How does a binder hold a surface where acidic and hydrophobic side chains lie side by side? That was the problem posed by this site on protein dpnD from Arcobacteraceae. Carboxylates are costly to bury without a partner, while their nonpolar neighbours suit close packing.

Target sequence, possibly one domain of the protein: MYNQAELSILYELQEVNVKEADIEYILNRVKNRLSEKNVDIELEKIGYPKIFTSDYESQEEYDSLDFE

Starting nanobody (VHH): QVQLQESGGGTVQPGGSLKLSCSAAPEPRVFVTRMGWFRQAPGQEREFVAGINIISGSTYYADSVKGRFTISRDNAMNAVYLQMNSVKAEDTAVYYCAAIVRYREDGVRVKSAYWGQGTQVTVSS

Here is the predicted structure of the unmutated complex.
């Protein structure tokens, strides 16, 4: 059973048509170190493009968090 | 769309402690990716207090609260908490829970911010 953070990642991987076996592989690889950046690193290793690069910048600089 | 519900506000003496809670109820296929707390005192702009990345668990704090406040999450309860310790008079404000959600609209990834209704914290001797 996936928690909310994992479901968020799973949904995006499915929407860009990552193969189900590859999704399972990636989520196992990032177990205990889940982040958009780590998922993108694992995606690239197996031949997929990065899909979360716009989310990195909001993680790295909290004074630019757009909570308005 | 997401609904946010804050609780835990009240009156506390200087040097005391208080814990705020915020629960999120997102609609299907709407995912909360960031949550945080802002506060607003009368006559002032809303200011950032603390934030948490729901995906990674990374936390962020305004300088004015570092070492005194702690943000945490419970992804099973879909909730975040703000533990306020060593409170000061300048912490008196309405505290707002905020969330950034991610979803898709017509195949396009969208990010939007949502706010709770606020909970009053009053530090008074």

Residues are numbered sequentially along each chain, without an antibody scheme. All structures and binding effects here came from computation, and none was measured.

The starting binder met target Glu12, Glu36 and Asp55 with arginines and a lysine, and packed Phe31 and Ile55 against hydrophobic patches. Each variant was built on and compared with the template, the best design up to that point.

## Variant 1

R34K/R104Y/E105I raised predicted affinity and became the template. In CDR3, binder Arg104 had formed a salt bridge with target Glu12. Tyr104 hydrogen-bonded to it instead and packed along target Glu12, Glu15 and Val16, plausibly suiting a helix face that is partly polar and partly greasy. In CDR1, Lys34 left target Glu36 and Asp55 for Tyr62, while binder Arg29 gained a salt bridge to target Glu15. Position 105 made no steady contact, and no single substitution could be credited.

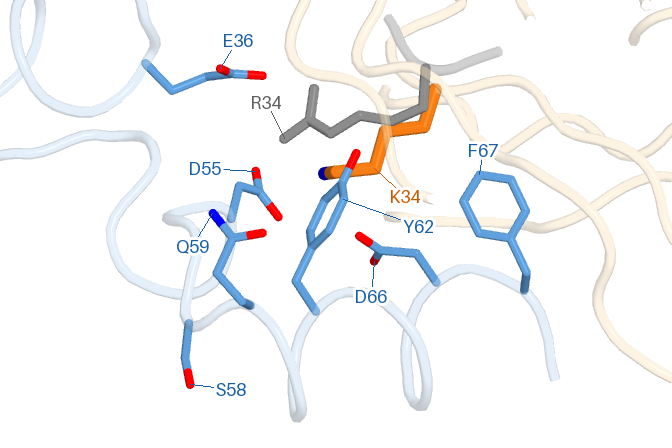
R34K near target Glu36, Asp55 and Tyr62, with the old side chain gray, the new one orange and target residues blue. Only one of the repeated predictions is pictured each time, with dashes for its possible hydrogen bonds; the text goes by what most predictions agree on, which may be fewer bonds.

## Variant 2

T33K/I100K was expected to weaken binding. Binder Thr33 had only grazed target Glu12 and Glu36, whereas Lys33 formed salt bridges with both, and Lys100 reached target Phe67. However, binder Asn53 and Ile55 lost their hold on target Glu36, so the added charge may have displaced useful contacts.

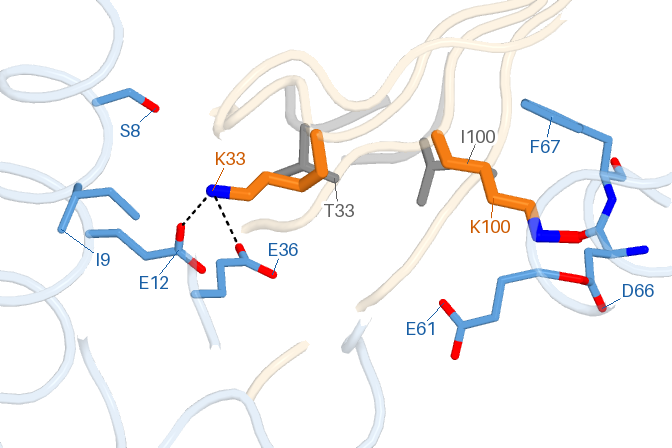
T33K and I100K with target Glu12, Glu36 and Phe67.

## Variant 3

The K34Y/A98F/K111N variant probably bound far worse, according to the model. No reliable pose emerged. In the template, binder Lys34 and Ala98 had touched target Tyr62 and Phe67, and Lys111 had paired with target Asp55. Crowding by two new rings or the loss of two positive charges could have been responsible.

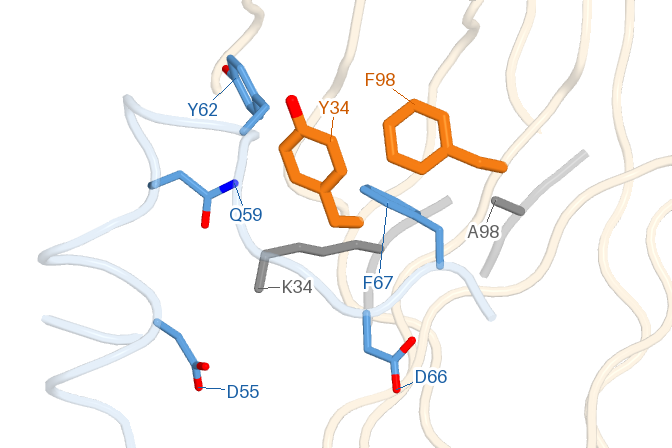
K34Y and A98F near target Asp55, Tyr62 and Phe67.

## Variant 4

For N53Y/S56D/R102N, the computed result was a loss against the template. Binder Arg102 had bridged target Glu12, Glu36 and Asp55, whereas Asn102 only hydrogen-bonded to Glu12. In CDR2, Tyr53 traded a hydrogen bond with target Glu36 for one to the Asp55 backbone. Asp56 lost the serine's bond to target Glu57 and brought negative charge to an acidic surface.

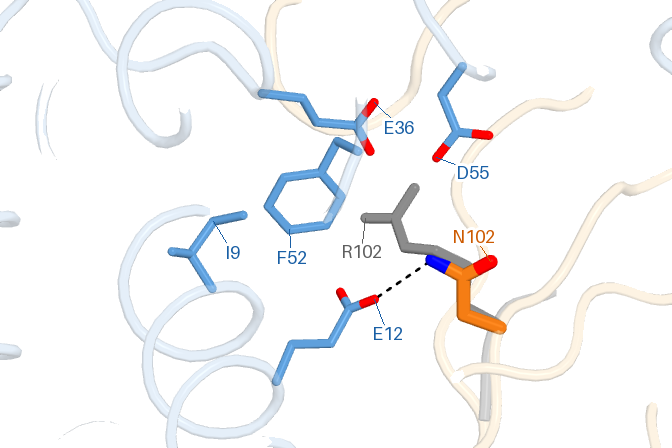
R102N among target Glu12, Glu36 and Asp55.

## Variant 5

I52Y/I100P/R102S yielded a binder predicted to roughly equal the template, which was retained. Ser102 kept only a hydrogen bond to target Glu12, but binder Arg109 gained a salt bridge there and Pro100 packed on target Leu65, perhaps compensating. Tyr52 made no steady contact. Despite its many partners, Arg102 appeared replaceable in this setting.

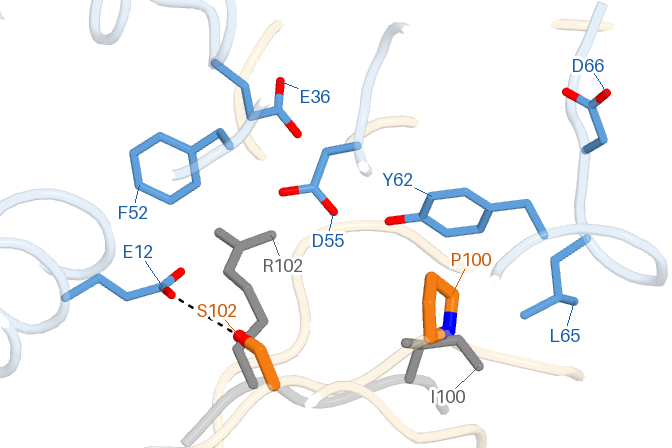
R102S and I100P with target Glu12, Glu36, Asp55 and Leu65.

## Variant 6

With G36K/G51D/I55L, predicted affinity fell sharply. Leu55 kept the isoleucine's contacts with target Ile9, Leu34 and Glu36 and added Ala5 and Ser35. Where the binder had glycines, Lys36 pressed on target Tyr62 and Asp51 brushed Gln59. The pose shifted, and binder Lys34 and Tyr60 lost target Tyr62, suggesting that the new charged side chains fitted poorly there.

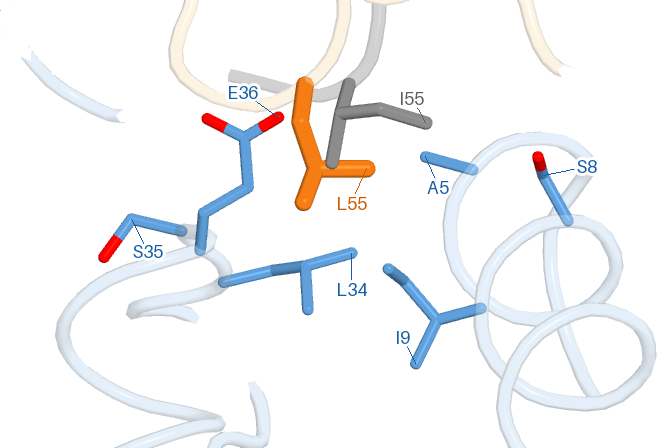
I55L against target Ala5, Ile9, Leu34 and Glu36.

## Variant 7

G36Y/S56V/Y104R was expected to weaken binding greatly. Arg104 restored the salt bridge to target Glu12 but lost Val16, and binder Arg29 and Phe31 let go of target Glu15. Val56 could not hydrogen-bond to target Glu57. Tyr36 gained packing on target Tyr62, Leu65 and Phe67, yet this second replacement of binder Gly36 also came with a large setback.

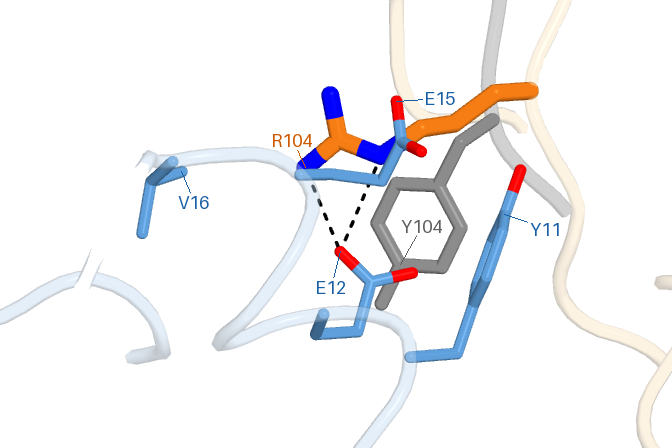
Y104R by target Tyr11, Glu12, Glu15 and Val16, with the old binder laid onto the new pose.

## Variant 8

The S56L/Y60T variant probably bound worse, by prediction. Binder Ser56 and Tyr60 had both hydrogen-bonded to target Glu57, and neither replacement did. Thr60 still touched target Tyr62 but no longer Gln59, presumably because it lacked the ring's reach.

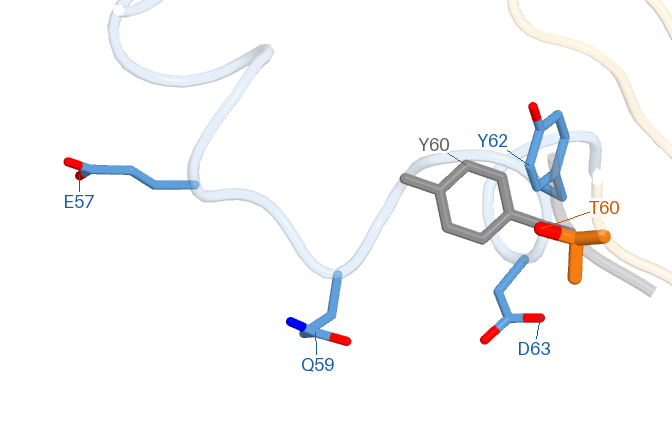
Y60T near target Glu57, Gln59 and Tyr62.

## Variant 9

For T33N/I100A/R109M, the computed result was a gain, making it the new template. Binder Arg109 had made polar contacts with target Ser54, Asp55 and the Phe52 backbone. Met109 simply packed on the phenylalanine, while binder Lys111, already paired with target Asp55, picked up Ser54. A flexible nonpolar chain may have sufficed with the lysine serving the acid, although Asn33 and Ala100, both barely in contact, could also have contributed.

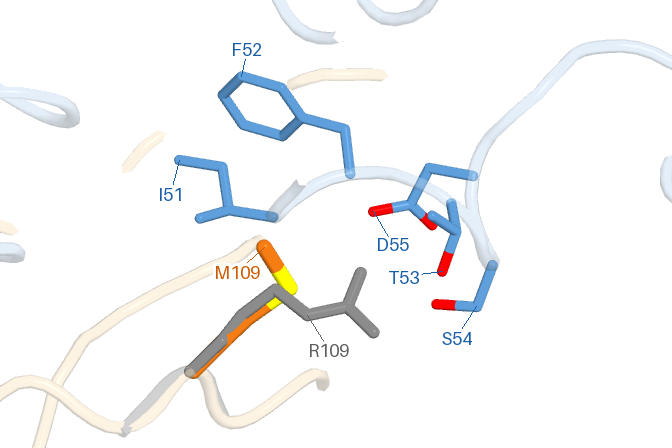
R109M beside target Phe52, Ser54 and Asp55.

## Variant 10

I55M/S58E/Y60H yielded a looser binder in the model. Met55 touched the same target residues as isoleucine, and His60 stayed on target Gln59 and Tyr62, hydrogen-bonding to the former. Glu58 added negative charge near an acidic stretch with little contact in return. The contacts gave no clear cause.

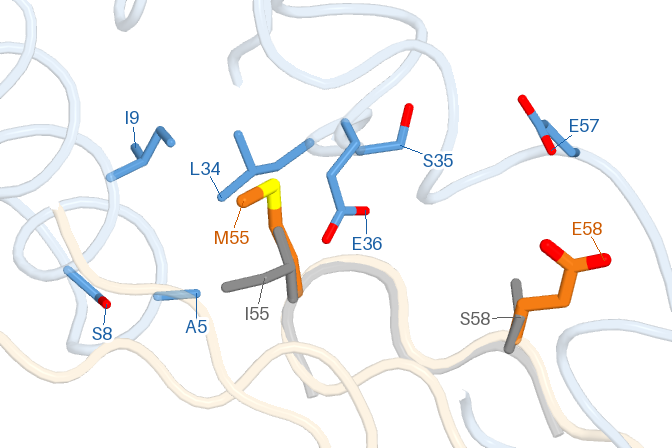
I55M and S58E with target Ile9, Leu34, Glu36 and Glu57.

## Variant 11

With S56F/Y104W/Y114F, predicted affinity went down. Trp104 kept the tyrosine's contacts and added target Ile51 and Phe52, while Phe114 made no steady contact. Phe56 spread from target Ser35 across the patch occupied by binder Ile55, which lost target Leu34 and Glu36. The two neighbours may have competed for one surface.

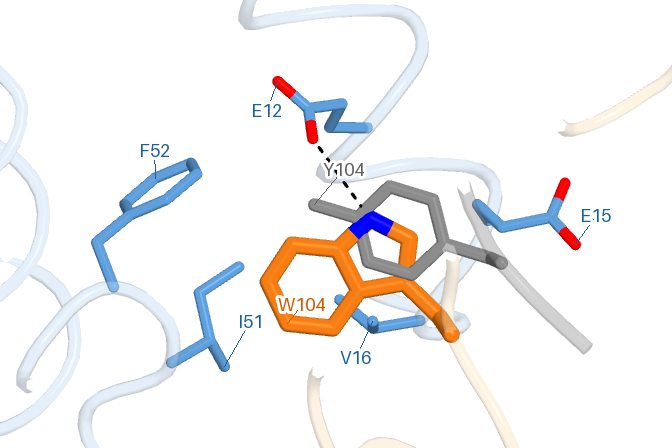
Y104W with target Glu12, Val16, Ile51 and Phe52.

## Variant 12

G51F/N53W/I55R was expected to weaken binding. Arg55 formed salt bridges with target Glu12 and Glu36 but abandoned Leu34 and Ser35. Trp53 exchanged the asparagine's hydrogen bonds to target Glu36, Glu57 and Tyr62 for one to the Asp55 backbone. Phe51 packed on target Tyr62, but the gains apparently did not cover the losses.

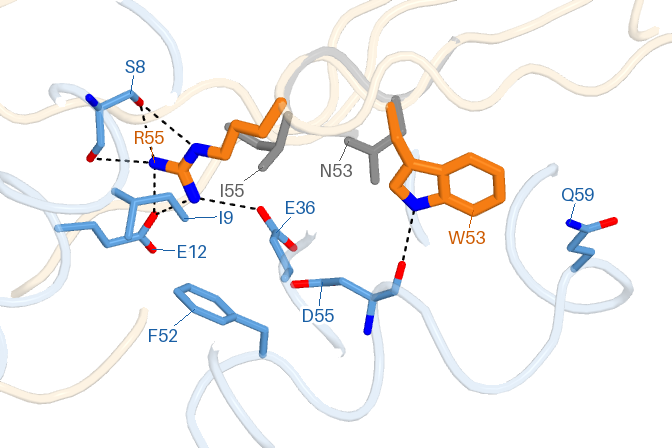
I55R and N53W near target Ser8, Glu12, Glu36 and Asp55.

## Variant 13

The S112D/Y114I variant probably bound about equally in the model, so the template stayed. Binder Tyr114 had only brushed target Phe67, and neither new side chain made steady contact, as might be expected of tolerant, peripheral positions.

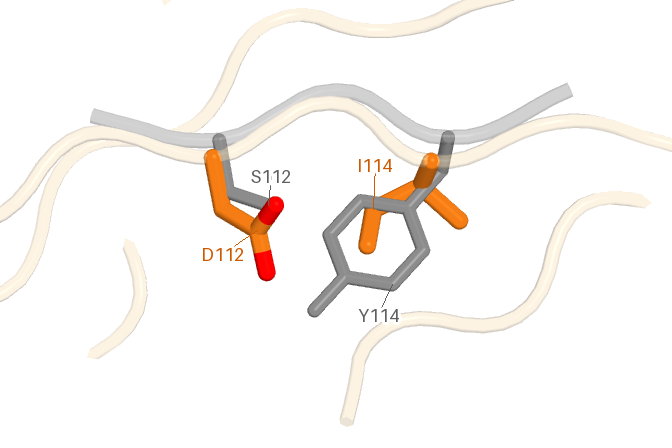
S112D and Y114I, with no target residue close enough to draw.

## Variant 14

For F31W/N53T/Y60F, the computed result was a loss. Trp31 kept the phenylalanine's packing and added a hydrogen bond to target Ser8, while Phe60 remained on target Gln59 and Tyr62. The shorter Thr53 lost the asparagine's hydrogen bonds, a plausible cost that was not tested alone.

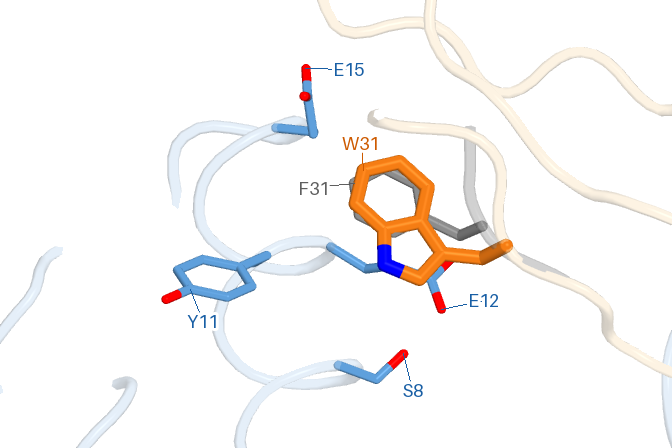
F31W against target Ser8, Tyr11, Glu12 and Glu15.

## Variant 15

Y104R/M109R/K111A yielded a far looser predicted binder. The arginines formed salt bridges with target Glu12 and Asp55 but gave up packing on Val16 and Phe52, and Ala111 lost the lysine's bonds to target Ser54 and Asp55. As in variant 7, binder Arg29 and Phe31 left target Glu15, hinting that Tyr104 helped to position CDR1.

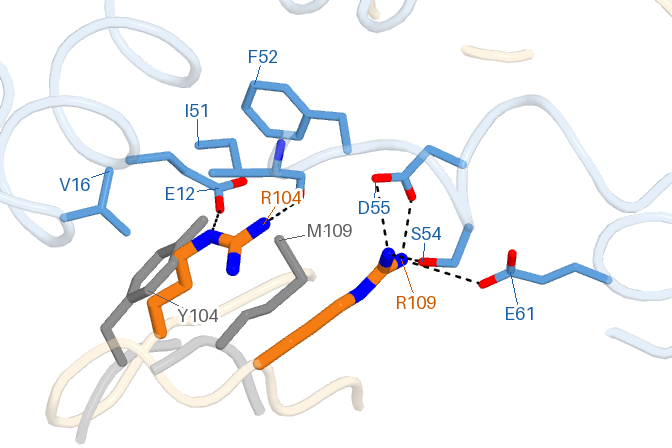
Y104R and M109R with target Glu12, Val16, Phe52 and Asp55.

## Variant 16

With G51L/I54L, predicted affinity went up, and the variant became the template. Binder Gly51 had scarcely reached target Tyr62, whereas Leu51 packed on target Glu61, Tyr62 and Leu65. Position 54 only grazed target Ala5 before and after. Filling space at 51 was therefore the likelier explanation, although aspartate and phenylalanine there had appeared in poorer variants.

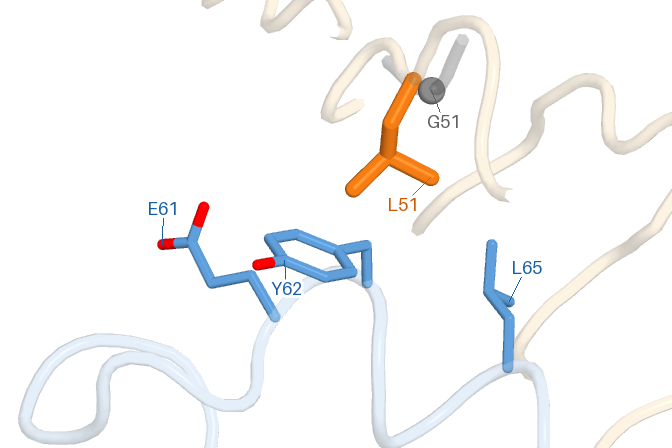
G51L against target Glu61, Tyr62 and Leu65.

## Variant 17

F31N/I55N was expected to weaken binding severely. The complex could not be modelled with confidence. Binder Phe31 had covered target Tyr11, Glu12 and Glu15, and Ile55 had sat on target Ile9 and Leu34. Small polar amides probably could not replace both hydrophobic anchors at once.

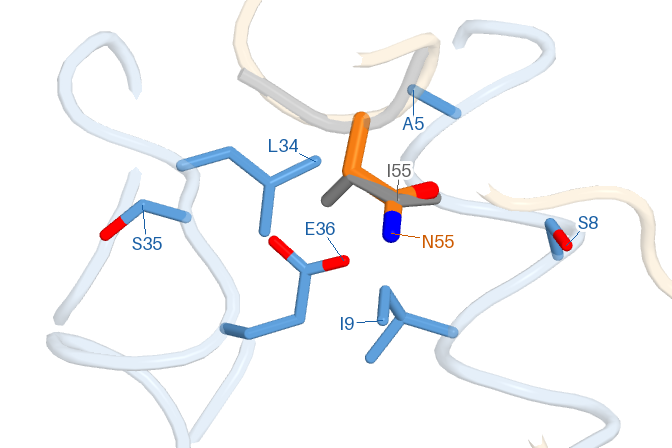
I55N near target Ile9, Leu34 and Glu36, with the variant laid onto the earlier design's pose.

## Variant 18

The F31K/L51R/I55W variant probably bound far worse, going by the prediction. Again there was no trustworthy pose. Charges replaced the binder side chains that had packed on target Tyr11 and Leu65, and a bulky indole replaced the one on target Ile9 and Leu34. Any of these might have disrupted the fit.

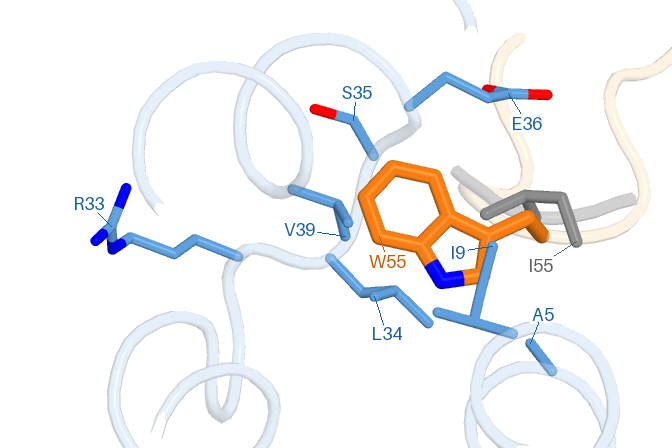
I55W near target Ile9, Leu34 and Glu36, with the variant laid onto the earlier design's pose.

## The resulting design

Variant 16 was the best overall, with a confidently modelled interface and far better predicted binding than the start. It carried T33N/R34K/G51L/I54L/I100A/R104Y/E105I/R109M.

Final sequence: QVQLQESGGGTVQPGGSLKLSCSAAPEPRVFVNKMGWFRQAPGQEREFVALINLISGSTYYADSVKGRFTISRDNAMNAVYLQMNSVKAEDTAVYYCAAAVRYYIDGVMVKSAYWGQGTQVTVSS

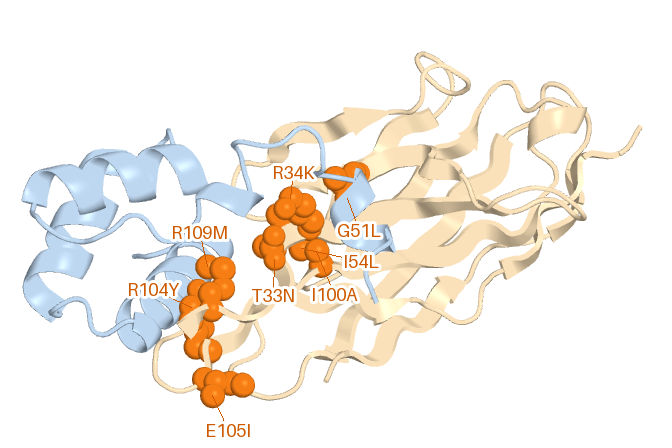
The whole final complex, with the target pale blue, the binder pale orange and side chains that differ from the start as orange spheres.

## What the target wants

The predictions favored hydrophobic packing supported by well-placed polar groups, though substitutions always came in groups and individual roles remain inferences. The preferred binder had an aromatic ring at 31 on target Tyr11, and a tyrosine at 104 that both bonded to target Glu12 and covered Val16. Medium-sized nonpolar side chains suited the other patches: Ile55 on target Ile9 and Leu34, Leu51 on target Tyr62 and Leu65, and Met109 on target Phe52.

For the target's acids, the predictions favored binder Arg29 at Glu15, Lys34 and Lys111 at Asp55, and hydrogen bonds from binder Asn53 and Tyr60 to Glu36 and Glu61. Binder Arg102 bridged Glu12, Glu36 and Asp55, although one variant held level without it.

The predictions disfavored trading packing for salt bridges, especially with arginine at binder position 104, and making positions 31 and 55 polar together. Bulk in place of binder Gly36, larger hydrophobes at 56 and new acids in CDR2 also appeared only in poorer variants.